Editing a minibinder against a LuxR family regulator

The starting design is a 70-residue minibinder that rests two helices against its target, a LuxR family transcriptional regulator from Chloroflexota.

Target sequence: MNEKIHLLIADDHRVVREGLKAFIAPTPGFEIVGEASNGAEAVDLASRLKPDVILLDLMMPGMDGIEATQQIRQNNPNARVVIITSFMEEDRVIHAVKAGAAGYLLKDSSPLEIENAIREVVKGGSAFPSRIASILVKEINRPQEKPKDKIPLTEREIEILKLIARGYSNQQIADELFLSVWTVRTYVSTVLEKLAVENRTLATLYALREGLVKLEP

Starting binder: MSLEERLLRRRRDFRAVVEEAIEEEEAADDDDDDDDAARRRRLFARELDFPVRLFVYQVLREIEEARRRQ

Here is the predicted structure of the unmutated complex.
């Protein structure tokens, strides 16, 4: 006997919720058990209704979808959150996954992709299309900071570090990234400080050991 | 009620929701400068496209399923 998948939908735009309901309600095996117009409402309904999957917009006023994901997952570690959003920014994707999202879909996804994502996460899988998966693979391969010594580098600072490790001068870095030499000197100083290294050579060794760059013949 | 009548009612109801969303967006534009209004319209068009595509897809799927039963 197959039970229906219980869905909660959360988006601050009524027309989006109505479109999701129009698609989901007649789909075999799905049942919408609630809808929310903001993150706080989504957290409350998820706690009370214990849906199998929560379809959650990322950009909601007040509590956004990342914070809502965190609270839903804290209250129920088995909750399966699928973010559906109009925007793909690397930091938001990473933060959503670290908050416990099981999937991350863009609103340009096909209806079939959304259906398949719901069914996949119910089985305990993940729903990350290739554009999103590439971001996650990059983050998994990023060197992890250890206690004691490393302040995280921003993505821009990692770019600077990679160019340092390839032997670029400050002027060459400025040319490559379309920055002033003065701005590059500031970035280089910040990178050395965050890595707690005294010079560019030690920064280069750090980058090689963490796998950010490889020795070229 | 026939499948055709149910689909026409659903289209009418969903169209009303779409029209309401458009009216709300147009009211918000009255207070913005030209650059902000243009950006808001682009964001709104993207937000509206998603639910419309879902609705149309499902209606077409139901029509196709009904034809296979004949």
């Amino acid at each position: 006997m197959n039970e229906k998948i219980h869905l909660l939908i959360a988006d601050d735009h009524r027309v989006v919720r109505e479109g999701l309901k129009a698609f989901i309600a007649p789909t075999p095996g799905f049942e919408i058990v609630g809808e929310a117009s903001n993150g706080a409402e989504a957290v409350d309904l998820a706690s009370r209704l214990k849906p199998d999957v929560i379809l959650l917009d990322l950009m909601m006023p007040g509590m956004d979808g990342i914070e809502a994901t965190q609270q839903i997952r804290q209250n129920n570690p088995n909750a399966r959150v699928v973010i559906i959003t109009s925007f793909m920014e690397e930091d938001r994707v990473i933060h959503a996954v670290k908050a416990g999202a099981a999937g991350y879909l863009l609103k340009d996804s096909s209806p079939l992709e959304i259906e398949n994502a719901i069914r996949e996460v119910v089985k305990g899988g993940s729903a990350f299309p290739s554009r999103i998966a590439s971001i996650l693979v990059k983050e998994i391969n990023r060197p992890q900071e250890k206690p004691k010594d490393k302040i995280p580098l921003t993505e821009r600072e990692i770019e600077i570090l990679k160019l340092i490790a390839r032997g670029y001068s400050n002027q060459q870095i400025a040319d490559e990234l379309f920055l002033s030499v003065w701005t590059v000197r500031t970035y280089v100083s910040t990178v050395l400080e965050k890595l707690a290294v005294e010079n560019r050579t030690l920064a280069t060794l750090y980058a090689l050991r963490e796998g950010l760059v490889k020795l070229e013949p | 009620m026939s499948l055709e009548e149910r689909l026409l009612r659903r289209r009418r109801d969903f169209r009303a929701v779409v029209e309401e969303a458009i009216e709300e967006e147009e009211a918000a534009d009255d207070d913005d400068d030209d650059d902000d209004a243009a950006r808001r319209r682009r964001l709104f068009a993207r937000e509206l496209d998603f639910p419309v595509r879902l609705f149309v897809y499902q209606v077409l799927r139901e029509i196709e399923e009904a034809r296979r039963r004949q």

Binder helix 2 lays Phe50 and Leu54 on a hydrophobic patch that includes target Val16, Leu20, Phe23 and Ile114, with polar contacts on either side. Helix 1 runs past target Arg14, Val15 and Glu18.

No binder here has been made or tested; all structures and outcomes are computed. Each candidate is compared with the reference, the best design so far, and its edits carry forward only if it becomes the new reference.

1. Problem: Does F14K/V17N/L54I make the binder stick better? Solution: No, predicted binding is far worse. In the reference, binder Phe14 and Val17 pack around target Glu18, while binder Leu54 meets target Gly19, Leu20, Phe23 and Pro111. The candidate cannot be placed reliably. Polar replacements and a differently branched side chain may spoil this packing, but their effects cannot be separated.

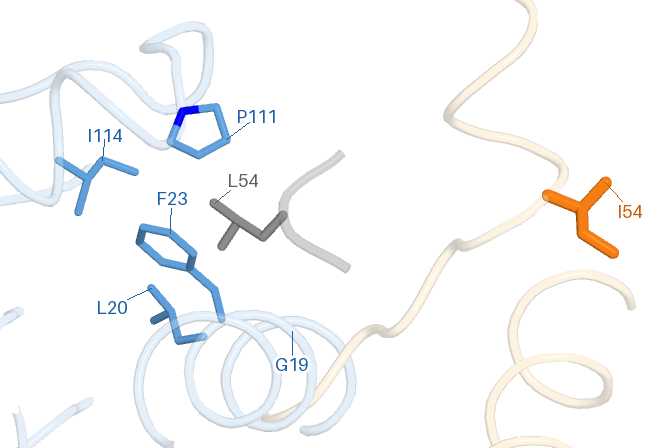
L54I is overlaid on the reference pose, with the old side chain gray, the new one orange, and target Gly19, Leu20, Phe23, Pro111 and Ile114 blue. Here and below, any dashes link polar atoms that lie close in one sampled model; the discussion ignores those that don't recur across predictions.

2. Problem: How does F14N/F50Y/Q58I change affinity? Solution: It is predicted to lower it sharply, leaving no dependable pose. Binder Phe50 ordinarily sits among target Val16, Leu20, Ile84, Lys107 and Ile114, a largely nonpolar pocket that may resist tyrosine's hydroxyl. The other edits remove the Phe14 ring from helix 1 and replace the glutamine lying against target Phe23 and Pro26.

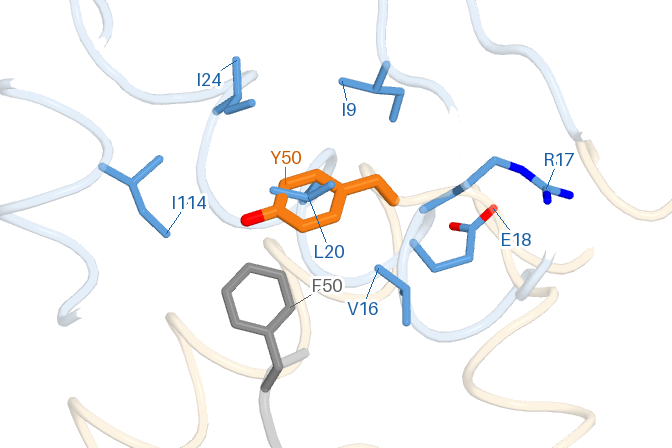
F50Y is overlaid on the reference pose near target Val16, Leu20 and Ile114.

3. Problem: Is V17I/E20A/R46H predicted to strengthen or weaken binding? Solution: It is predicted to weaken it. Binder Ile17 keeps valine's partners, but Ala20 gives up the salt bridge to target Arg14. Binder His46 touches target Ser86 without arginine's hydrogen bond to its backbone. The lost polar links are a plausible cause.

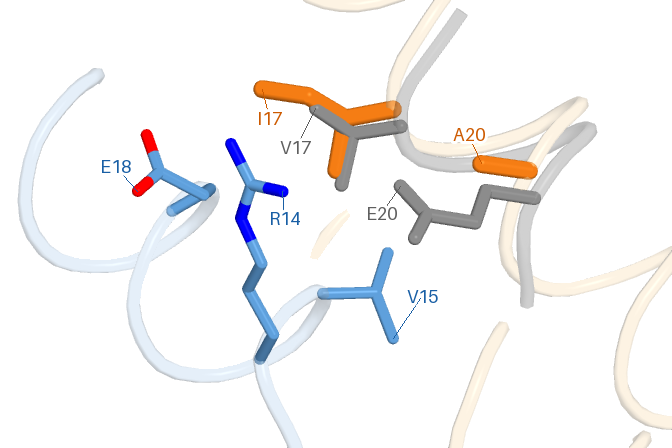
V17I/E20A is shown with target Arg14, Val15 and Glu18.

4. Problem: Does E47D/Y57F give a better grip on the target? Solution: No, modelled binding worsens. Binder Asp47 keeps its links to target Ser86 and Lys107 and gains a hydrogen bond to His13. Binder Phe57 still meets target Phe23 and Pro111 and adds Leu112. These contacts do not explain the decline.

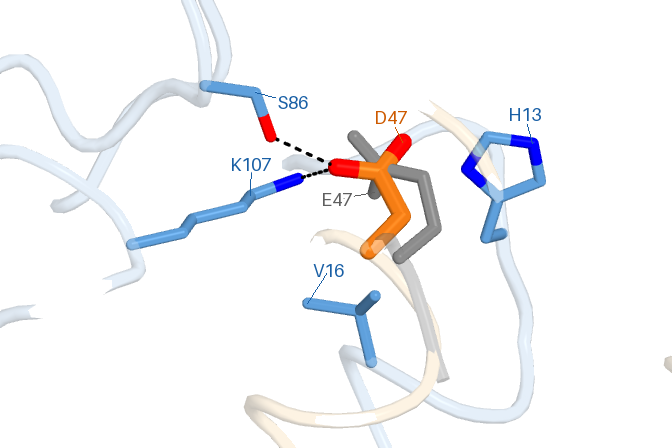
E47D appears among target His13, Val16, Ser86 and Lys107.

5. Problem: How does R10M/V17L/R46K change affinity? Solution: Predicted affinity falls steeply. Binder Leu17 adds contact with target Arg14, but binder Lys46 loses the hydrogen bond to target Ser86, and binder Met10 loses arginine's glancing contacts. Binder Phe14 and Leu48 also lose their packing, which suggests that the disturbance spreads beyond the edited sites.

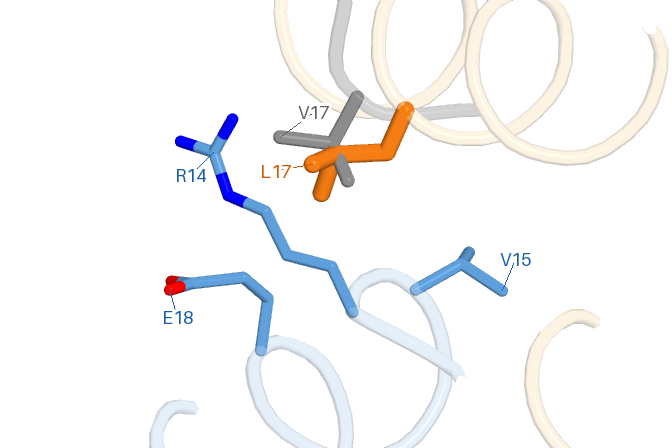
V17L is drawn beside target Arg14, Val15 and Glu18.

6. Problem: Is E47D/P51V/L54M expected to strengthen or weaken binding? Solution: It is expected to weaken it. Binder Asp47 keeps the salt bridge to target Lys107 but loses Ser86. Binder Val51 trades target Val16 for Gly19, and binder Met54 trades target Leu20 for Ile114. Binder Tyr57 gains a hydrogen bond to target Glu115, yet binder Phe14 and Gln58 lose packing, so the helices may seat less well.

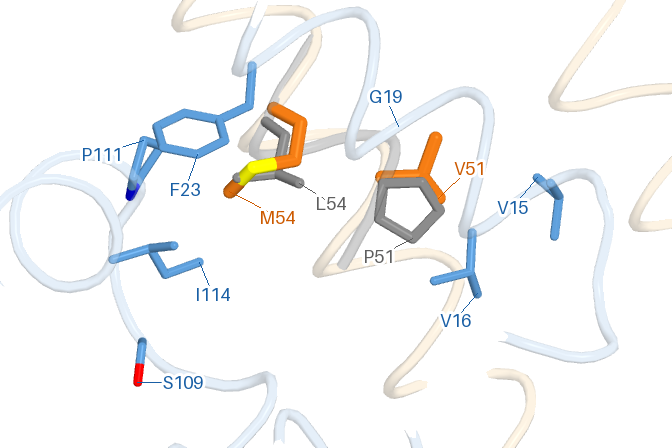
P51V/L54M is shown against target Val15, Gly19, Phe23 and Ile114.

7. Problem: Does F14L/E20D/E47D help the binder stick? Solution: No, predicted binding is much worse, and no trustworthy pose emerges. The edits shorten the acids that pair with target Arg14 and Lys107 and remove the ring covering target Glu18 and Gly19. Reduced reach and packing on helix 1 could contribute.

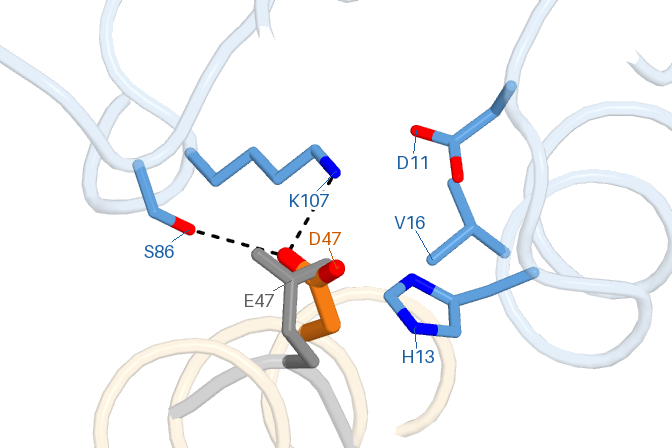
E47D is shown with target Asp11, His13, Ser86 and Lys107.

8. Problem: How does E47D/P51A change affinity? Solution: Predicted affinity rises, and this candidate becomes the reference. Binder Asp47 keeps the salt bridge to target Lys107, hydrogen-bonds to His13 instead of Ser86, and touches Val16. Binder Ala51 retains only target Val15, which binder Leu48 no longer contacts. Alanine suits a helix better than proline and may steady helix 2. Since E47D also appears in losing candidates, P51A or the pairing is the likelier cause.

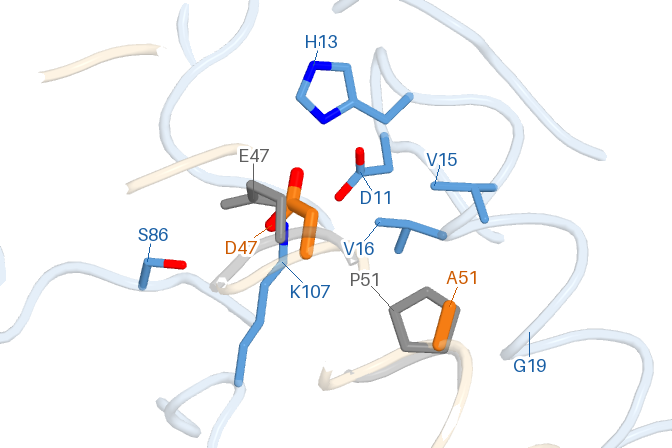
E47D/P51A is drawn with target His13, Val15, Val16 and Lys107.

9. Problem: Is E20W/F50Q/Q58F predicted to strengthen or weaken binding? Solution: It is predicted to weaken it greatly, and the binder's placement is uncertain. Binder Trp20 cannot form the salt bridge to target Arg14, and binder Gln50 offers a polar amide to a hydrophobic pocket. Either could be costly, as could the bulkier ring at binder position 58.

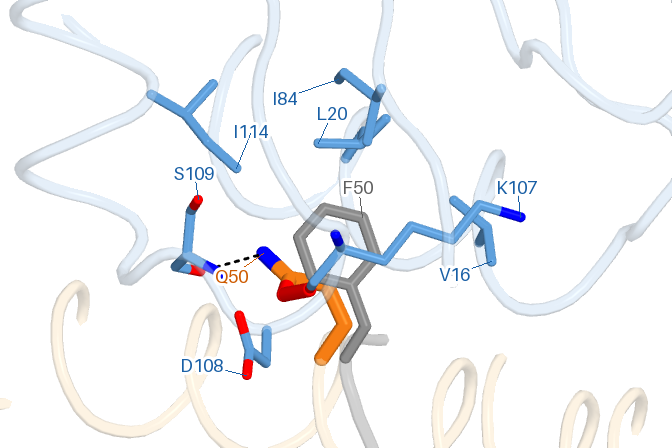
F50Q appears among target Val16, Leu20, Ile84, Lys107 and Ile114.

10. Problem: Does R46K/F50H/E62R make the binder hold more tightly? Solution: No, computed binding is far worse. Binder His50 hydrogen-bonds to the backbone of target Lys107 but abandons Val16, Leu20, Ile84 and Ile114. Binder Lys46 and Arg62 make firmer contact with target Ser86 and Pro26, respectively, while binder Phe14, Phe55 and Gln58 lose contacts. The lost hydrophobic packing probably outweighs the gains.

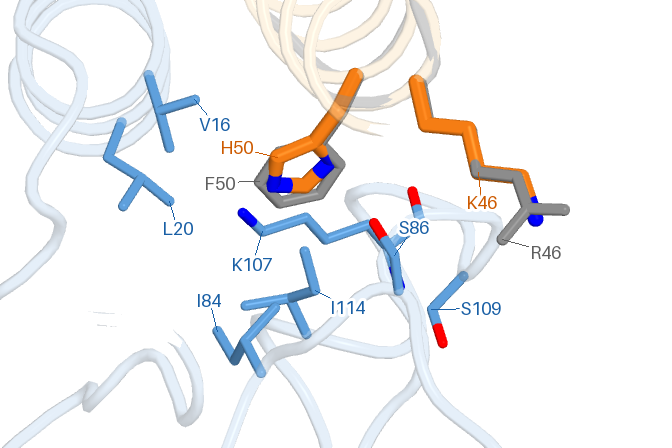
R46K/F50H is shown with target Val16, Leu20, Ser86 and Lys107.

11. Problem: How does M1S/D13F change affinity? Solution: Predicted affinity stays about the same, so neither edit is kept. Binder position 1 makes no lasting contact before or after. Binder Phe13 reaches target Glu18, which the aspartate does not, but this brings no clear gain here.

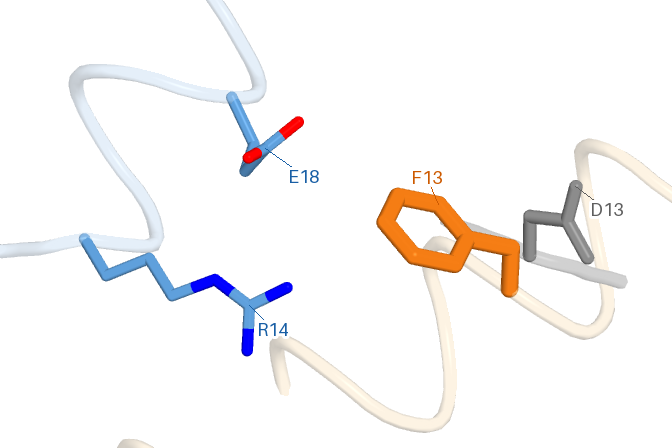
D13F is drawn beside target Arg14 and Glu18.

12. Problem: Is L43I/V52I/Y57F predicted to strengthen or weaken binding? Solution: It is predicted to strengthen it, and all three edits enter the reference. Binder Ile43 stays on target Phe87, binder position 52 remains out of contact, and binder Phe57 adds target Leu112. Nearby, binder Arg46 gains packing on target Phe87, binder Asp47 regains its hydrogen bond to target Ser86, and binder Arg39 no longer lies near the like charge of target Arg92. Helix 2 may sit better, though Y57F also appears in unsuccessful candidate 4 and no single edit can take the credit.

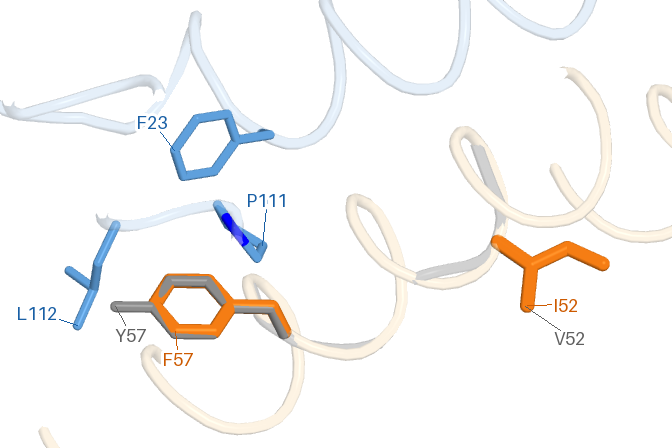
V52I/Y57F is shown with target Phe23, Pro111 and Leu112.

13. Problem: Does E4R/R6D/D13F make the binder stick better? Solution: Yes, predicted binding improves, and this becomes the reference. Binder Phe13 again rests on target Glu18, while binder positions 4 and 6 make no lasting contact in either form. Because the same ring brings no clear gain in candidate 11, the charge reversals or the updated reference may matter. The contacts do not settle which.

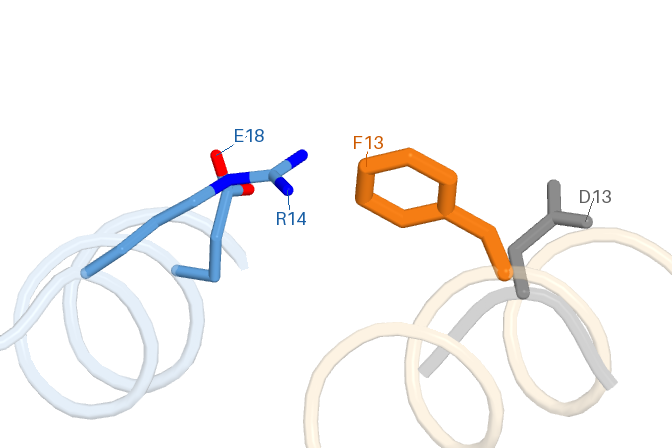
D13F appears next to target Arg14 and Glu18.

14. Problem: How does D32G/F44Q/A45L change affinity? Solution: It is expected to lower it greatly. Binder Gln44 presses on target His13, which phenylalanine only grazes, and binder positions 32 and 45 remain off the interface. Helix 1 gains contacts through Arg10 and Phe14 but loses the Glu20 salt bridge and some packing by Val17 and Ala21. The edits may therefore shift that helix indirectly.

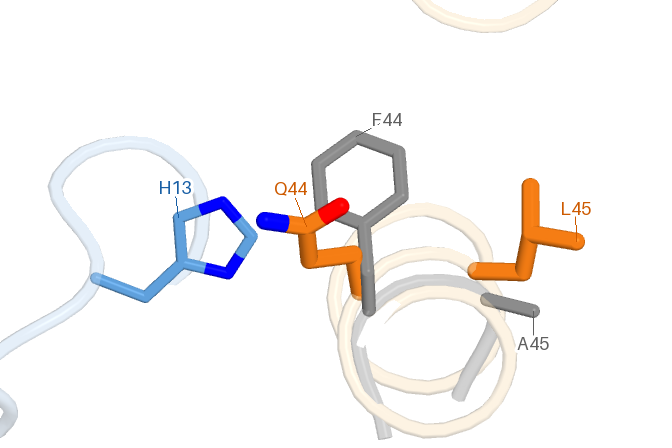
F44Q/A45L is drawn with target His13.

15. Problem: Is V17Y/D47V/F50M predicted to strengthen or weaken binding? Solution: It is predicted to weaken it severely, with no reliable pose. Binder Val47 cannot reproduce aspartate's polar links to target His13, Ser86 and Lys107. Binder Met50 replaces the pocket's flat ring with a flexible chain, and binder Tyr17 may crowd target Val15 and Glu18. Any of these could contribute.

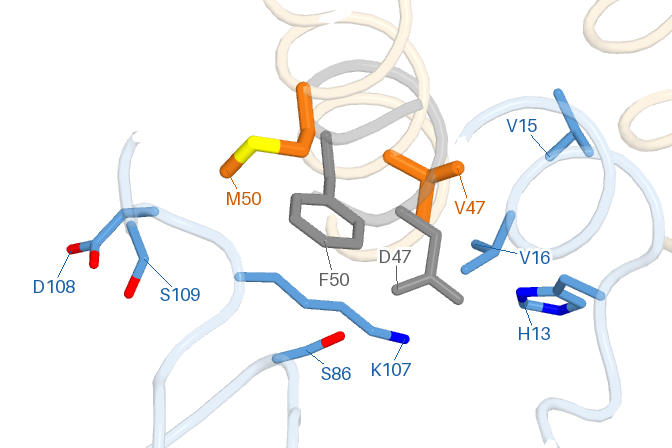
D47V/F50M is overlaid on the reference pose near target His13, Val16, Ser86 and Lys107.

The best design overall is candidate 13, which carries E4R/R6D/D13F/L43I/E47D/P51A/V52I/Y57F. It is predicted to bind far better than the starting design, and its interface is modelled with confidence.

Final binder: MSLREDLLRRRRFFRAVVEEAIEEEEAADDDDDDDDAARRRRIFARDLDFAIRLFVFQVLREIEEARRRQ

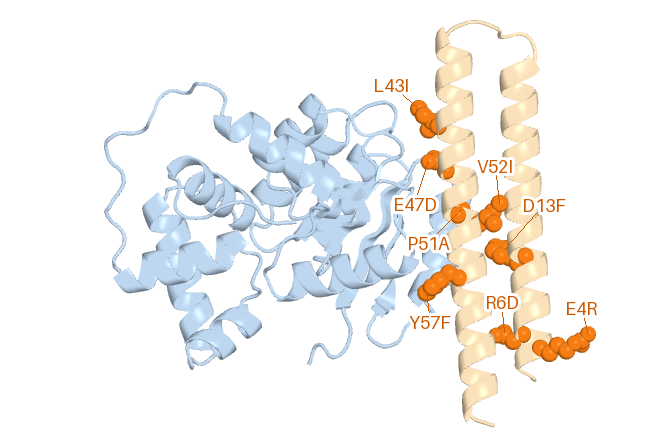
The final complex shows the target in pale blue and the binder in pale orange, with side chains that differ from the start as orange spheres.

The predictions favor a hydrophobic center on binder helix 2: Phe50 in the pocket lined by target Val16, Leu20, Ile84 and Ile114, and binder Leu54 and Phe57 over target Phe23 and Pro111. The best combinations also have a small, helix-friendly alanine at binder position 51 and an aliphatic residue at 43 against target Phe87.

Around that center, they favor complementary polar groups. An acid at binder position 47 engages target Lys107, His13 and Ser86. Binder Arg46 and Arg53 hydrogen-bond to the backbone of target loops, while binder Glu20, Arg39 and Arg61 pair with target Arg14, Glu89 and Glu115, respectively. On helix 1, nonpolar Phe13, Phe14, Val17 and Ala21 cover the target surface around Val15 and Glu18.

The predictions disfavor replacing binder Phe50, Phe14 or Leu54, changing Val17, or giving up the polar links of Glu20 and Arg46. Every candidate that does so fares worse, although each carries several edits, so the cost at any one position remains an inference.